Q: How does a nanobody grip a site that mixes aromatic and aliphatic side chains with hydroxyls, amides and charges?

A: It has to bury nonpolar surface while finding partners for the polar groups it takes out of water. Here the site belongs to a DUF3558 domain-containing protein from Streptomyces. All structures and outcomes we discuss are model predictions, not experimental results.

Q: The target sequence is: MRTRTITAAVTGATLLLALVACDPAAEPTTESKPSAPSSSQPAGLTAKKAAAGLADATGVKTLGDPQDNTAGCSQEAAGEKPHANDCSQLITTDTVSIYEFETPKVAAHWVKQMGKQQDWRQVDRFALAFGARDQALTSDERRDELTRALEALVAKE

The starting nanobody is: QVQLQESGGGLVQPGGSLRLSCAASGFTFIDYWMSWVRQAPGEGREWVSSINGLGGRTYYADSVKGRFTIARDNVKNTLYLLMDSLKSDDTAVYYCARQVGKNDFRSWGQGTQVTVSS

Here is the predicted structure of the unmutated complex.
């Protein structure tokens, strides 16, 4: 048998190697073992982390009153049946709303649906939504800055 | 401050139509589910319809399915309820509400009276 993992090791590729890092052949299926419940997230950028990173990059403290409004765009978070076009997370701030979707395709769908009036700017699976902010609150220059900062954060994933 | 202002109610004959509007301000309208809730005289509040923030999904009470249409304009920050085939049982004050979860309504308008009478 070629599967050296032996035993229960690799479903969908990798086995469940509690023996883990003892794999000498460097099968790097180092899936982080989810050892904790909801606080153990996979590494990766989320809308919440993006809000913090954008605040740091622009010097706008917290972007202004950040609130998790995921229930506004996710049926599952609102206690309903999940839907294919649900957002994964939504952080609303005074400066911008940060939408996170499961895929860039879902993000693109919503950006197209909102049209130019809402000033949504897609970055990968995210959308920065500015249509509810006037120029005094979030100027065009600030919108460009936030968009570039999010592009940089996504590039570092 | 969150403000919701309903309008468009009135007196209409059975089988008639009305369009209710709700002007919203003081919050990021598109980020929230919005709902219509009605209250007939001497009755409790009855949920009528909801629409999610992005406007792709709509929900209706069984009593109004096929007759009422909820819609929103995220540019004008306005919620609508298009009511067709009105019946006397639709007589109520209609409220616009900001929904923050399933059956969790925060912020209400003052309501608009709809009266369906022959």
């Amino acid at each position: 048998m070629r599967t050296r993992t032996i035993t229960a090791a690799v479903t969908g590729a990798t086995l469940l190697l509690a023996l883990v890092a003892c794999d000498p052949a460097a099968e790097p299926t180092t899936e982080s073992k989810p050892s904790a419940p909801s606080s153990s997230q996979p590494a990766g950028l989320t809308a919440k982390k993006a809000a913090a990173g954008l605040a740091d990059a622009t010097g706008v403290k917290t972007l202004g009153d950040p609130q998790d409004n995921t229930a506004g765009c996710s049926q599952e978070a609102a206690g309903e049946k999940p839907h294919a076009n649900d957002c994964s997370q939504l952080i609303t701030t005074d400066t911008v709303s940060i939408y996170e979707f499961e895929t860039p395709k879902v993000a693109a769908h919503w950006v197209k649906q909102m049209g130019k009036q809402q000033d949504w700017r897609q970055v990968d699976r995210f959308a920065l939504a500015f249509g509810a902010r006037d120029q005094a609150l979030t100027s065009d220059e600030r919108r460009d800055e936030l968009t570039r900062a999010l592009e940089a954060l996504v590039a570092k994933e | 401050q969150v403000q919701l202002q309903e309008s468009g109610g009135g007196l209409v004959q059975p089988g008639g139509s009305l369009r209710l509007s709700c002007a919203a301000s003081g919050f990021t309208f598109i980020d929230y589910w919005m709902s219509w809730v009605r209250q007939a005289p001497g009755e409790g509040r009855e949920w009528v319809s909801s629409i999610n923030g992005l406007g792709g999904r709509t929900y209706y009470a069984d009593s109004v399915k096929g007759r009422f249409t909820i819609a929103r304009d995220n540019v004008k920050n306005t919620l609508y309820l298009l009511m067709d085939s009105l019946k006397s049982d639709d007589t109520a004050v209609y409220y616009c509400a900001r929904q923050v979860g399933k059956n969790d309504f925060r912020s209400w308008g003052q309501g608009t009276q709809v009266t369906v009478s022959s």

Numbering each chain sequentially, without an antibody scheme, where do they meet?

A: In CDR1, Asp31 hydrogen-bonds to target Thr92, Ser97 and Tyr99, Tyr32 to target Asn69, and Trp33 to the backbone of target Ala71. In CDR2, Leu54 sits among target Cys73, Tyr99, Phe101, Trp110, Met114 and Trp120. In CDR3, Lys102 forms a salt bridge with target Glu80.

Q: What does glutamate in place of Asp104, in CDR3, do?

A: It scores level with the start, which remains the running best. Neither acid keeps a lasting contact with the target. The pose shifts, costing the Lys102 salt bridge and a backbone hydrogen bond from binder Gly53, without evident penalty.

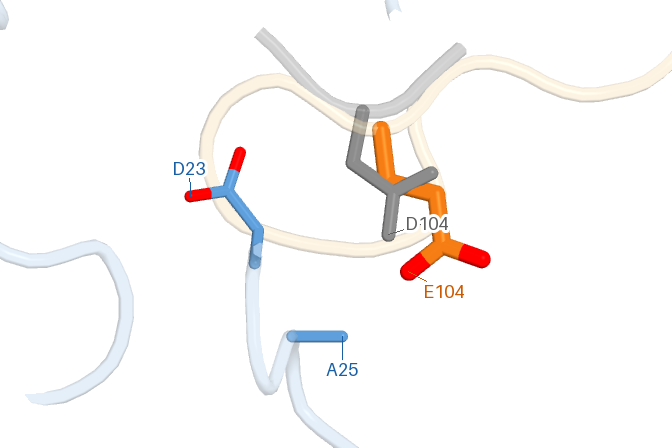
Glutamate (orange) in place of Asp104 (gray), with target Asp23 and Ala25 in blue. The close-ups each come from a single predicted structure, whose polar contacts are dashed; only those that persist from model to model count as bonds in the text.

Q: And tyrosine in place of Asp31, in CDR1?

A: That is a large predicted loss. Aspartate's compact carboxylate bonds to three target hydroxyls, an arrangement a bulky ring probably cannot reproduce. The variant cannot be placed reliably, so its contacts are unknown.

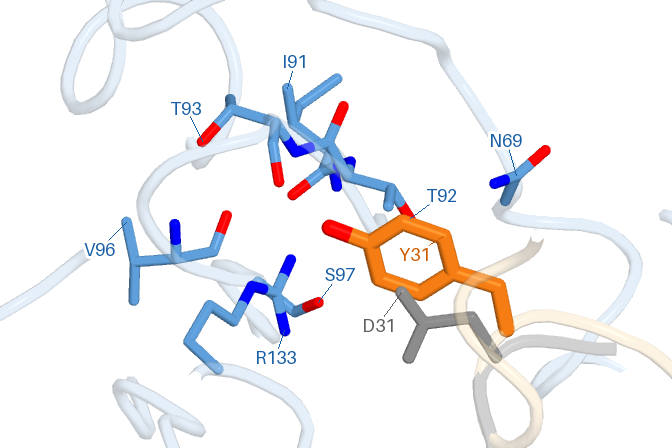
Tyrosine in place of Asp31, overlaid on the earlier pose with target Asn69, Thr92 and Ser97.

Q: What about the smaller valine in place of Asp31?

A: It also scores far below the running best, with no dependable pose. Valine's side chain cannot hydrogen-bond, which suggests that small size alone does not satisfy those hydroxyls.

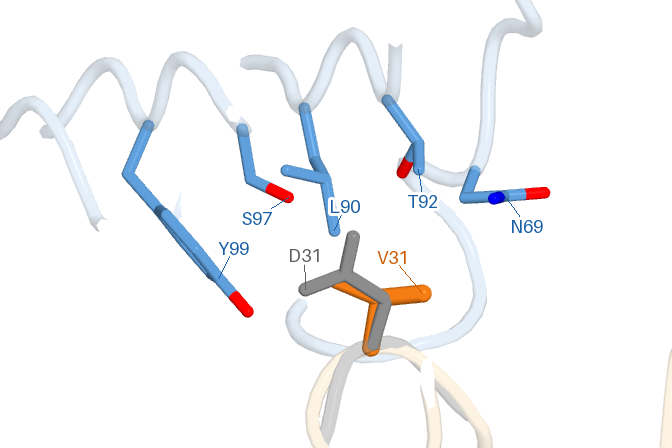
Valine in place of Asp31, overlaid on the earlier pose with target Thr92, Ser97 and Tyr99.

Q: How does leucine in place of Asn52, in CDR2, fare?

A: It comes out ahead in the prediction and becomes the running best. Asparagine only grazes target Gly72, whereas leucine rests against target Gln75, plausibly burying more surface. The pose also shifts: binder Leu54 gains a backbone hydrogen bond while Ile30 and Trp33 lose contacts.

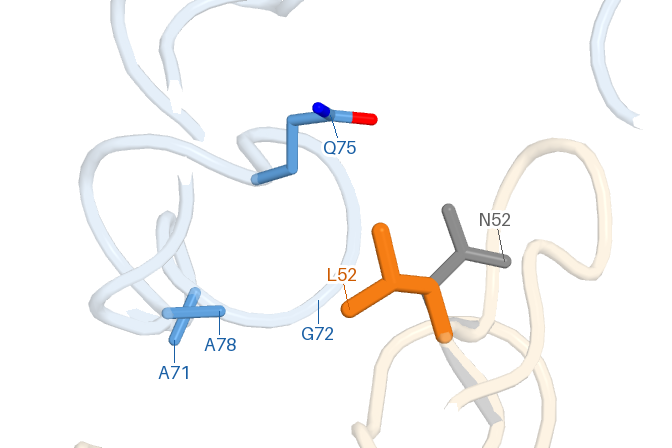
Leucine in place of Asn52, with target Gly72 and Gln75.

Q: In the same loop, serine in place of Gly55?

A: The calculation favors it, so it joins Leu52. Glycine scarcely reaches target Trp110, while serine lies against it, and that added packing may explain the gain.

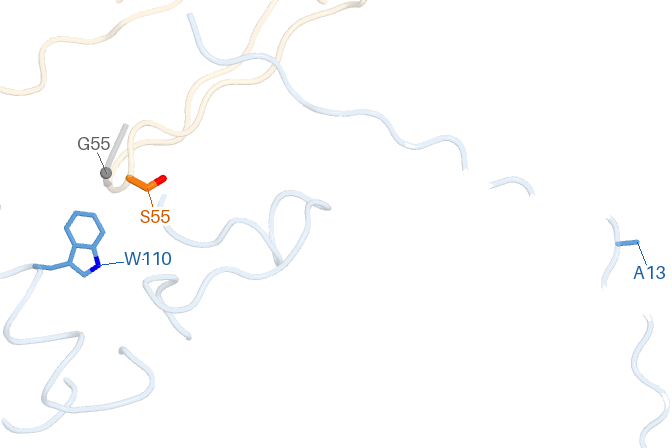
Serine in place of Gly55, with target Ala13 and Trp110.

Q: What follows from leucine in place of Tyr59, also in CDR2?

A: The prediction is essentially unchanged, and tyrosine stays. Either side chain leans on target Glu80 at this stage, so the ring seems dispensable for that contact.

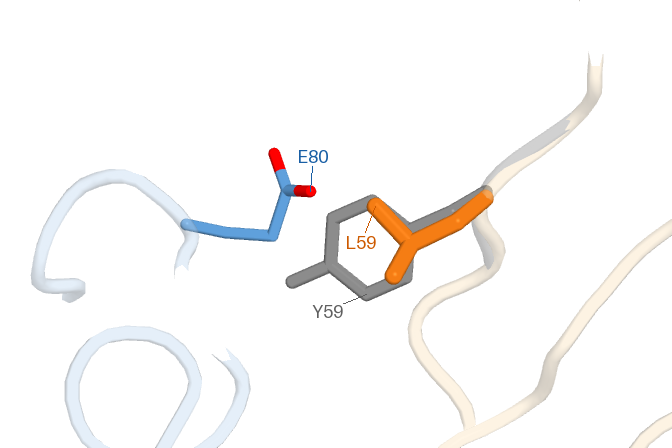
Leucine in place of Tyr59, with target Glu80.

Q: With Leu52 and Ser55 present, how does tyrosine in place of Asp31 do?

A: It is again strongly disfavored by the calculation, and no trustworthy pose emerges. The CDR2 substitutions apparently cannot make up for removing the hydroxyls' carboxylate partner.

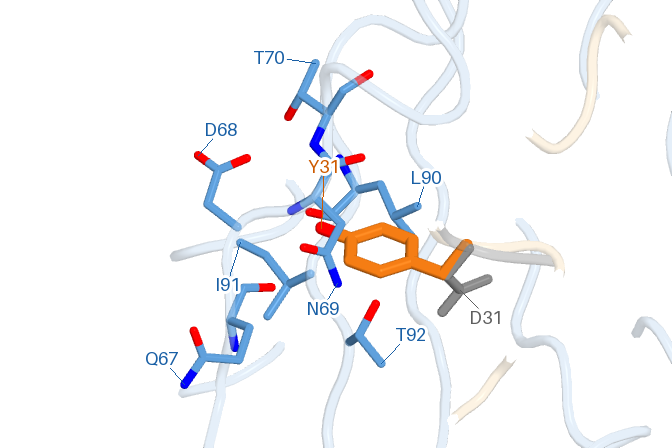
Tyrosine in place of Asp31, overlaid on the earlier pose with target Asn69, Leu90 and Thr92.

Q: And glutamate in place of Gly101, in CDR3?

A: This round is roughly a predicted tie, so glycine remains. Neither residue engages the target steadily, which probably leaves the new charge little to do.

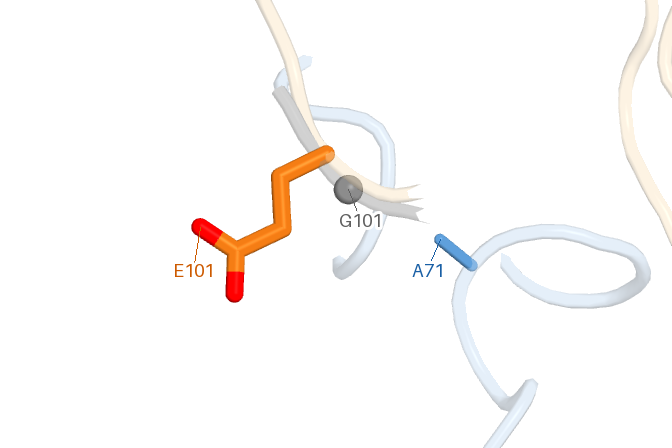
Glutamate in place of Gly101, with target Ala71.

Q: Next door, leucine in place of Val100?

A: A predicted gain, and it is carried forward. Valine only brushes target Asn69 and Ala71; leucine, one carbon longer, settles against both. The extra reach may be responsible, although the binder also adopts a different pose.

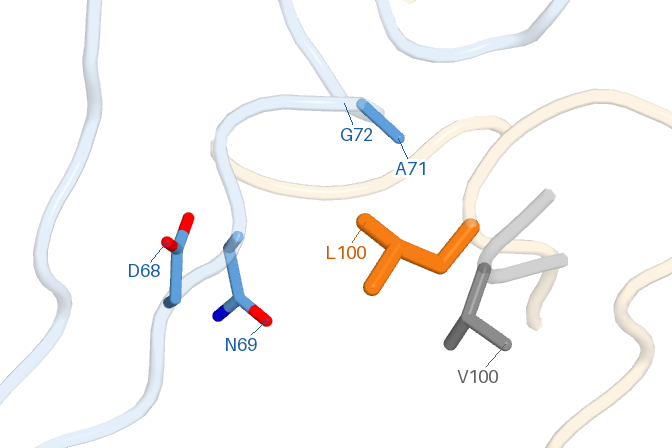
Leucine in place of Val100, with target Asn69 and Ala71.

Q: Back in CDR2, what about tryptophan in place of Leu52?

A: It scores below the running best. The ring keeps leucine's contact with target Gln75 and adds Gly72, Ser74 and Ala78. However, binder Leu100 loses its packing, and binder Trp33 its bond to target Gly72. The bulk seems to buy local contact at other loops' expense.

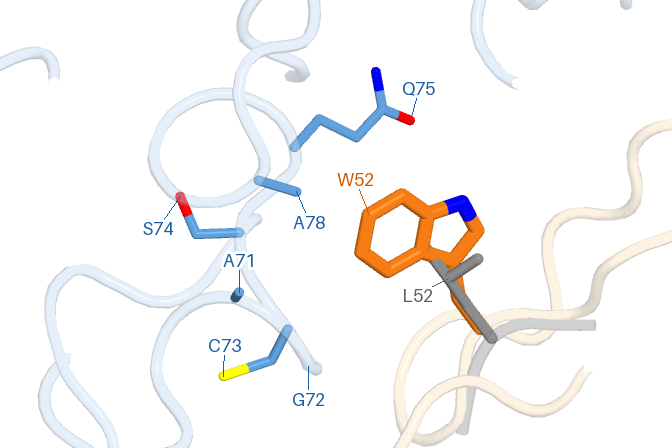
Tryptophan in place of Leu52, with target Gly72, Ser74, Gln75 and Ala78.

Q: How does asparagine in place of Asp31 compare?

A: It is computed to be unfavorable. The amide still bonds to the same hydroxyls and touches target Leu90, though packing against target Tyr99 goes. A charged carboxylate generally accepts stronger hydrogen bonds than a neutral amide, which may be the difference.

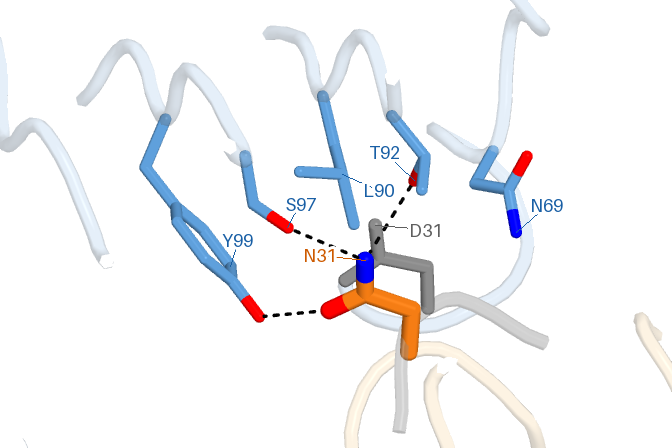
Asparagine in place of Asp31, with target Leu90, Thr92, Ser97 and Tyr99.

Q: What happens with tyrosine in place of Gly101?

A: It comes out far behind in the prediction. Glycine now skims target Ala71 and Ala78, and tyrosine manages only a glancing contact with target Ala77. Binder Trp33 loses its bonds to the backbone of target Ala71 and Gly72, perhaps because accommodating the ring moves the binder.

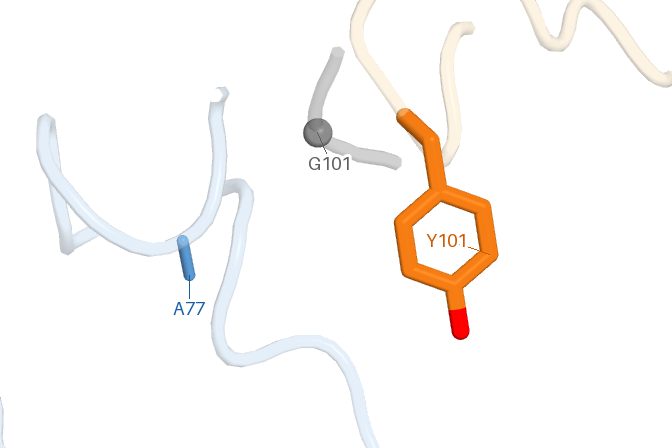
Tyrosine in place of Gly101, with target Ala77.

Q: And phenylalanine in place of Gly101?

A: Another large predicted loss. The ring finds no stable partner, and the same Trp33 bonds disappear. That implicates aromatic bulk more than tyrosine's hydroxyl. Glutamate's tie, though it precedes Leu100, cautions against concluding that only glycine fits.

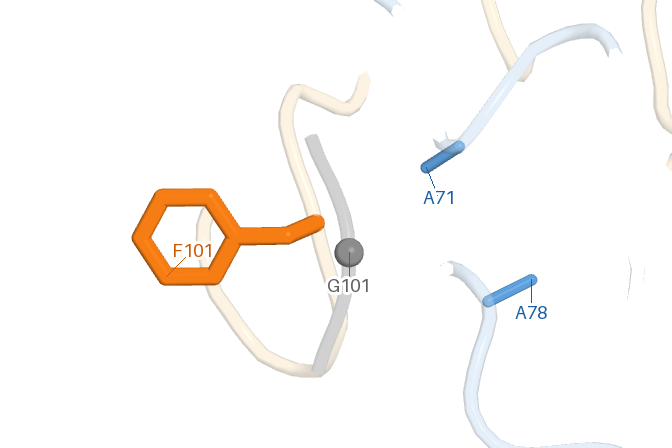
Phenylalanine in place of Gly101, with target Ala71 and Ala78.

Q: What about restoring asparagine in place of Leu52?

A: It scores about even, so leucine stays. Asparagine trades packing against target Gln75 for a hydrogen bond to the backbone of target Gly72, while binder Trp33 loses its own bond there. Leucine's earlier advantage seems to depend on the surrounding design.

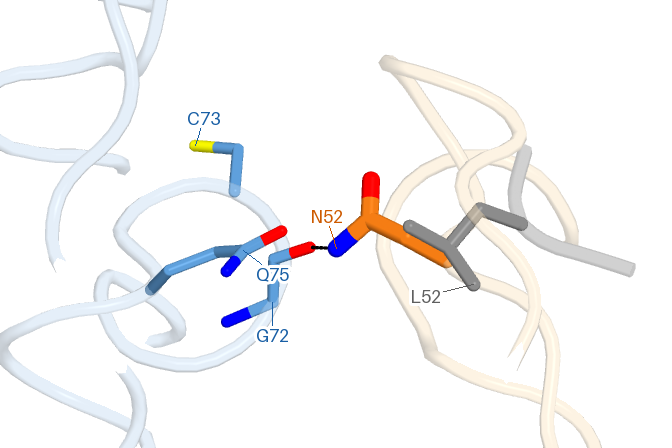
Asparagine in place of Leu52, with target Gly72, Cys73 and Gln75.

Q: Nearby in CDR2, tyrosine in place of Leu54?

A: The calculation disfavors it. Tyrosine occupies leucine's largely aromatic pocket, adding contact with target Met114 and hydrogen bonds to the backbone of target Asn85 and Cys87. Yet binder Ile30 leaves Met114, and binder Leu100 loses its packing. The larger residue probably reseats the binder at a net cost.

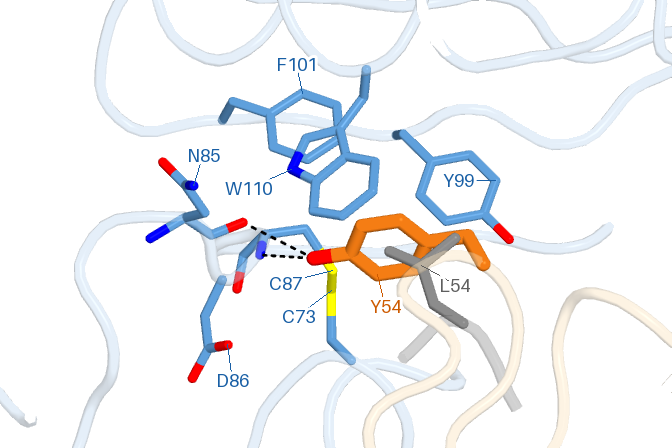
Tyrosine in place of Leu54, with target Asn85, Cys87, Tyr99, Phe101 and Trp110.

Q: And threonine in place of Tyr32, in CDR1?

A: That scores below the running best. Tyrosine both lies against target Asn69 and hydrogen-bonds to it, whereas threonine, presumably too short, hardly reaches it. Binder Trp33 also loses both bonds to the target backbone.

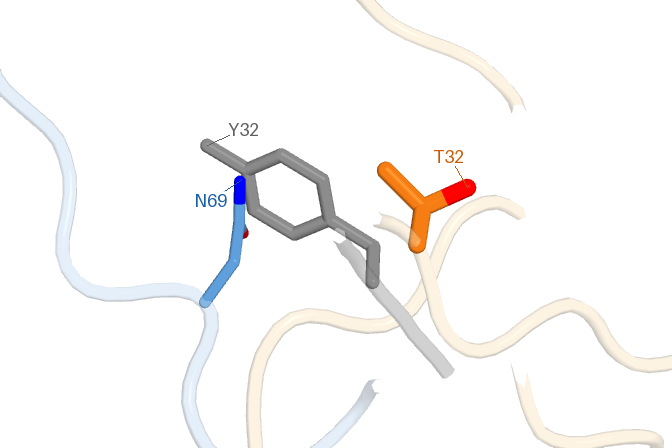
Threonine in place of Tyr32, with target Asn69.

Q: Which design is best overall?

A: The one carrying Leu52, Ser55 and Leu100. It scores far above the start, with a confidently predicted interface.

Its sequence is: QVQLQESGGGLVQPGGSLRLSCAASGFTFIDYWMSWVRQAPGEGREWVSSILGLSGRTYYADSVKGRFTIARDNVKNTLYLLMDSLKSDDTAVYYCARQLGKNDFRSWGQGTQVTVSS

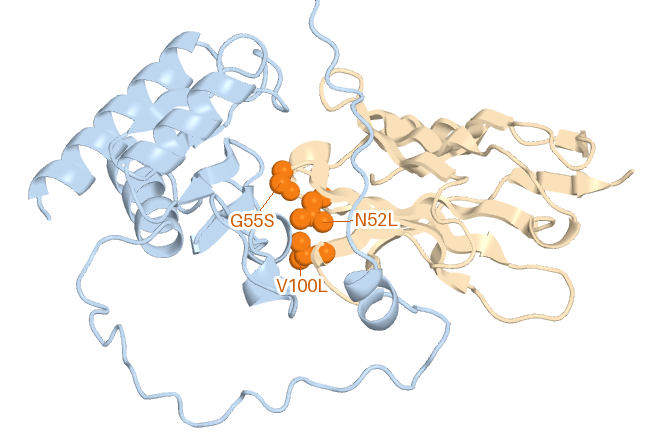
The final complex, with the target pale blue, the binder pale orange and the substituted side chains as orange spheres.

Q: What does this target want from a binder?

A: The predictions favor a compact carboxylate at binder position 31, facing target Thr92, Ser97 and Tyr99. Beside it, they favor Tyr32 reaching target Asn69 and Trp33 bonding to the target backbone; every variant that loses both Trp33 bonds falls behind.

Moderate nonpolar side chains suit the packing sites: leucine at binder position 54 in the aromatic pocket, and at 100 against target Asn69 and Ala71. Serine is preferred to glycine at binder position 55, while 52 ultimately accepts leucine or asparagine.

The calculations argue against removing the charge at 31, shortening 32, or putting aromatic rings at 52, 54 or 101. Extra contacts at one position can come with a predicted loss when another loop gives up its hold.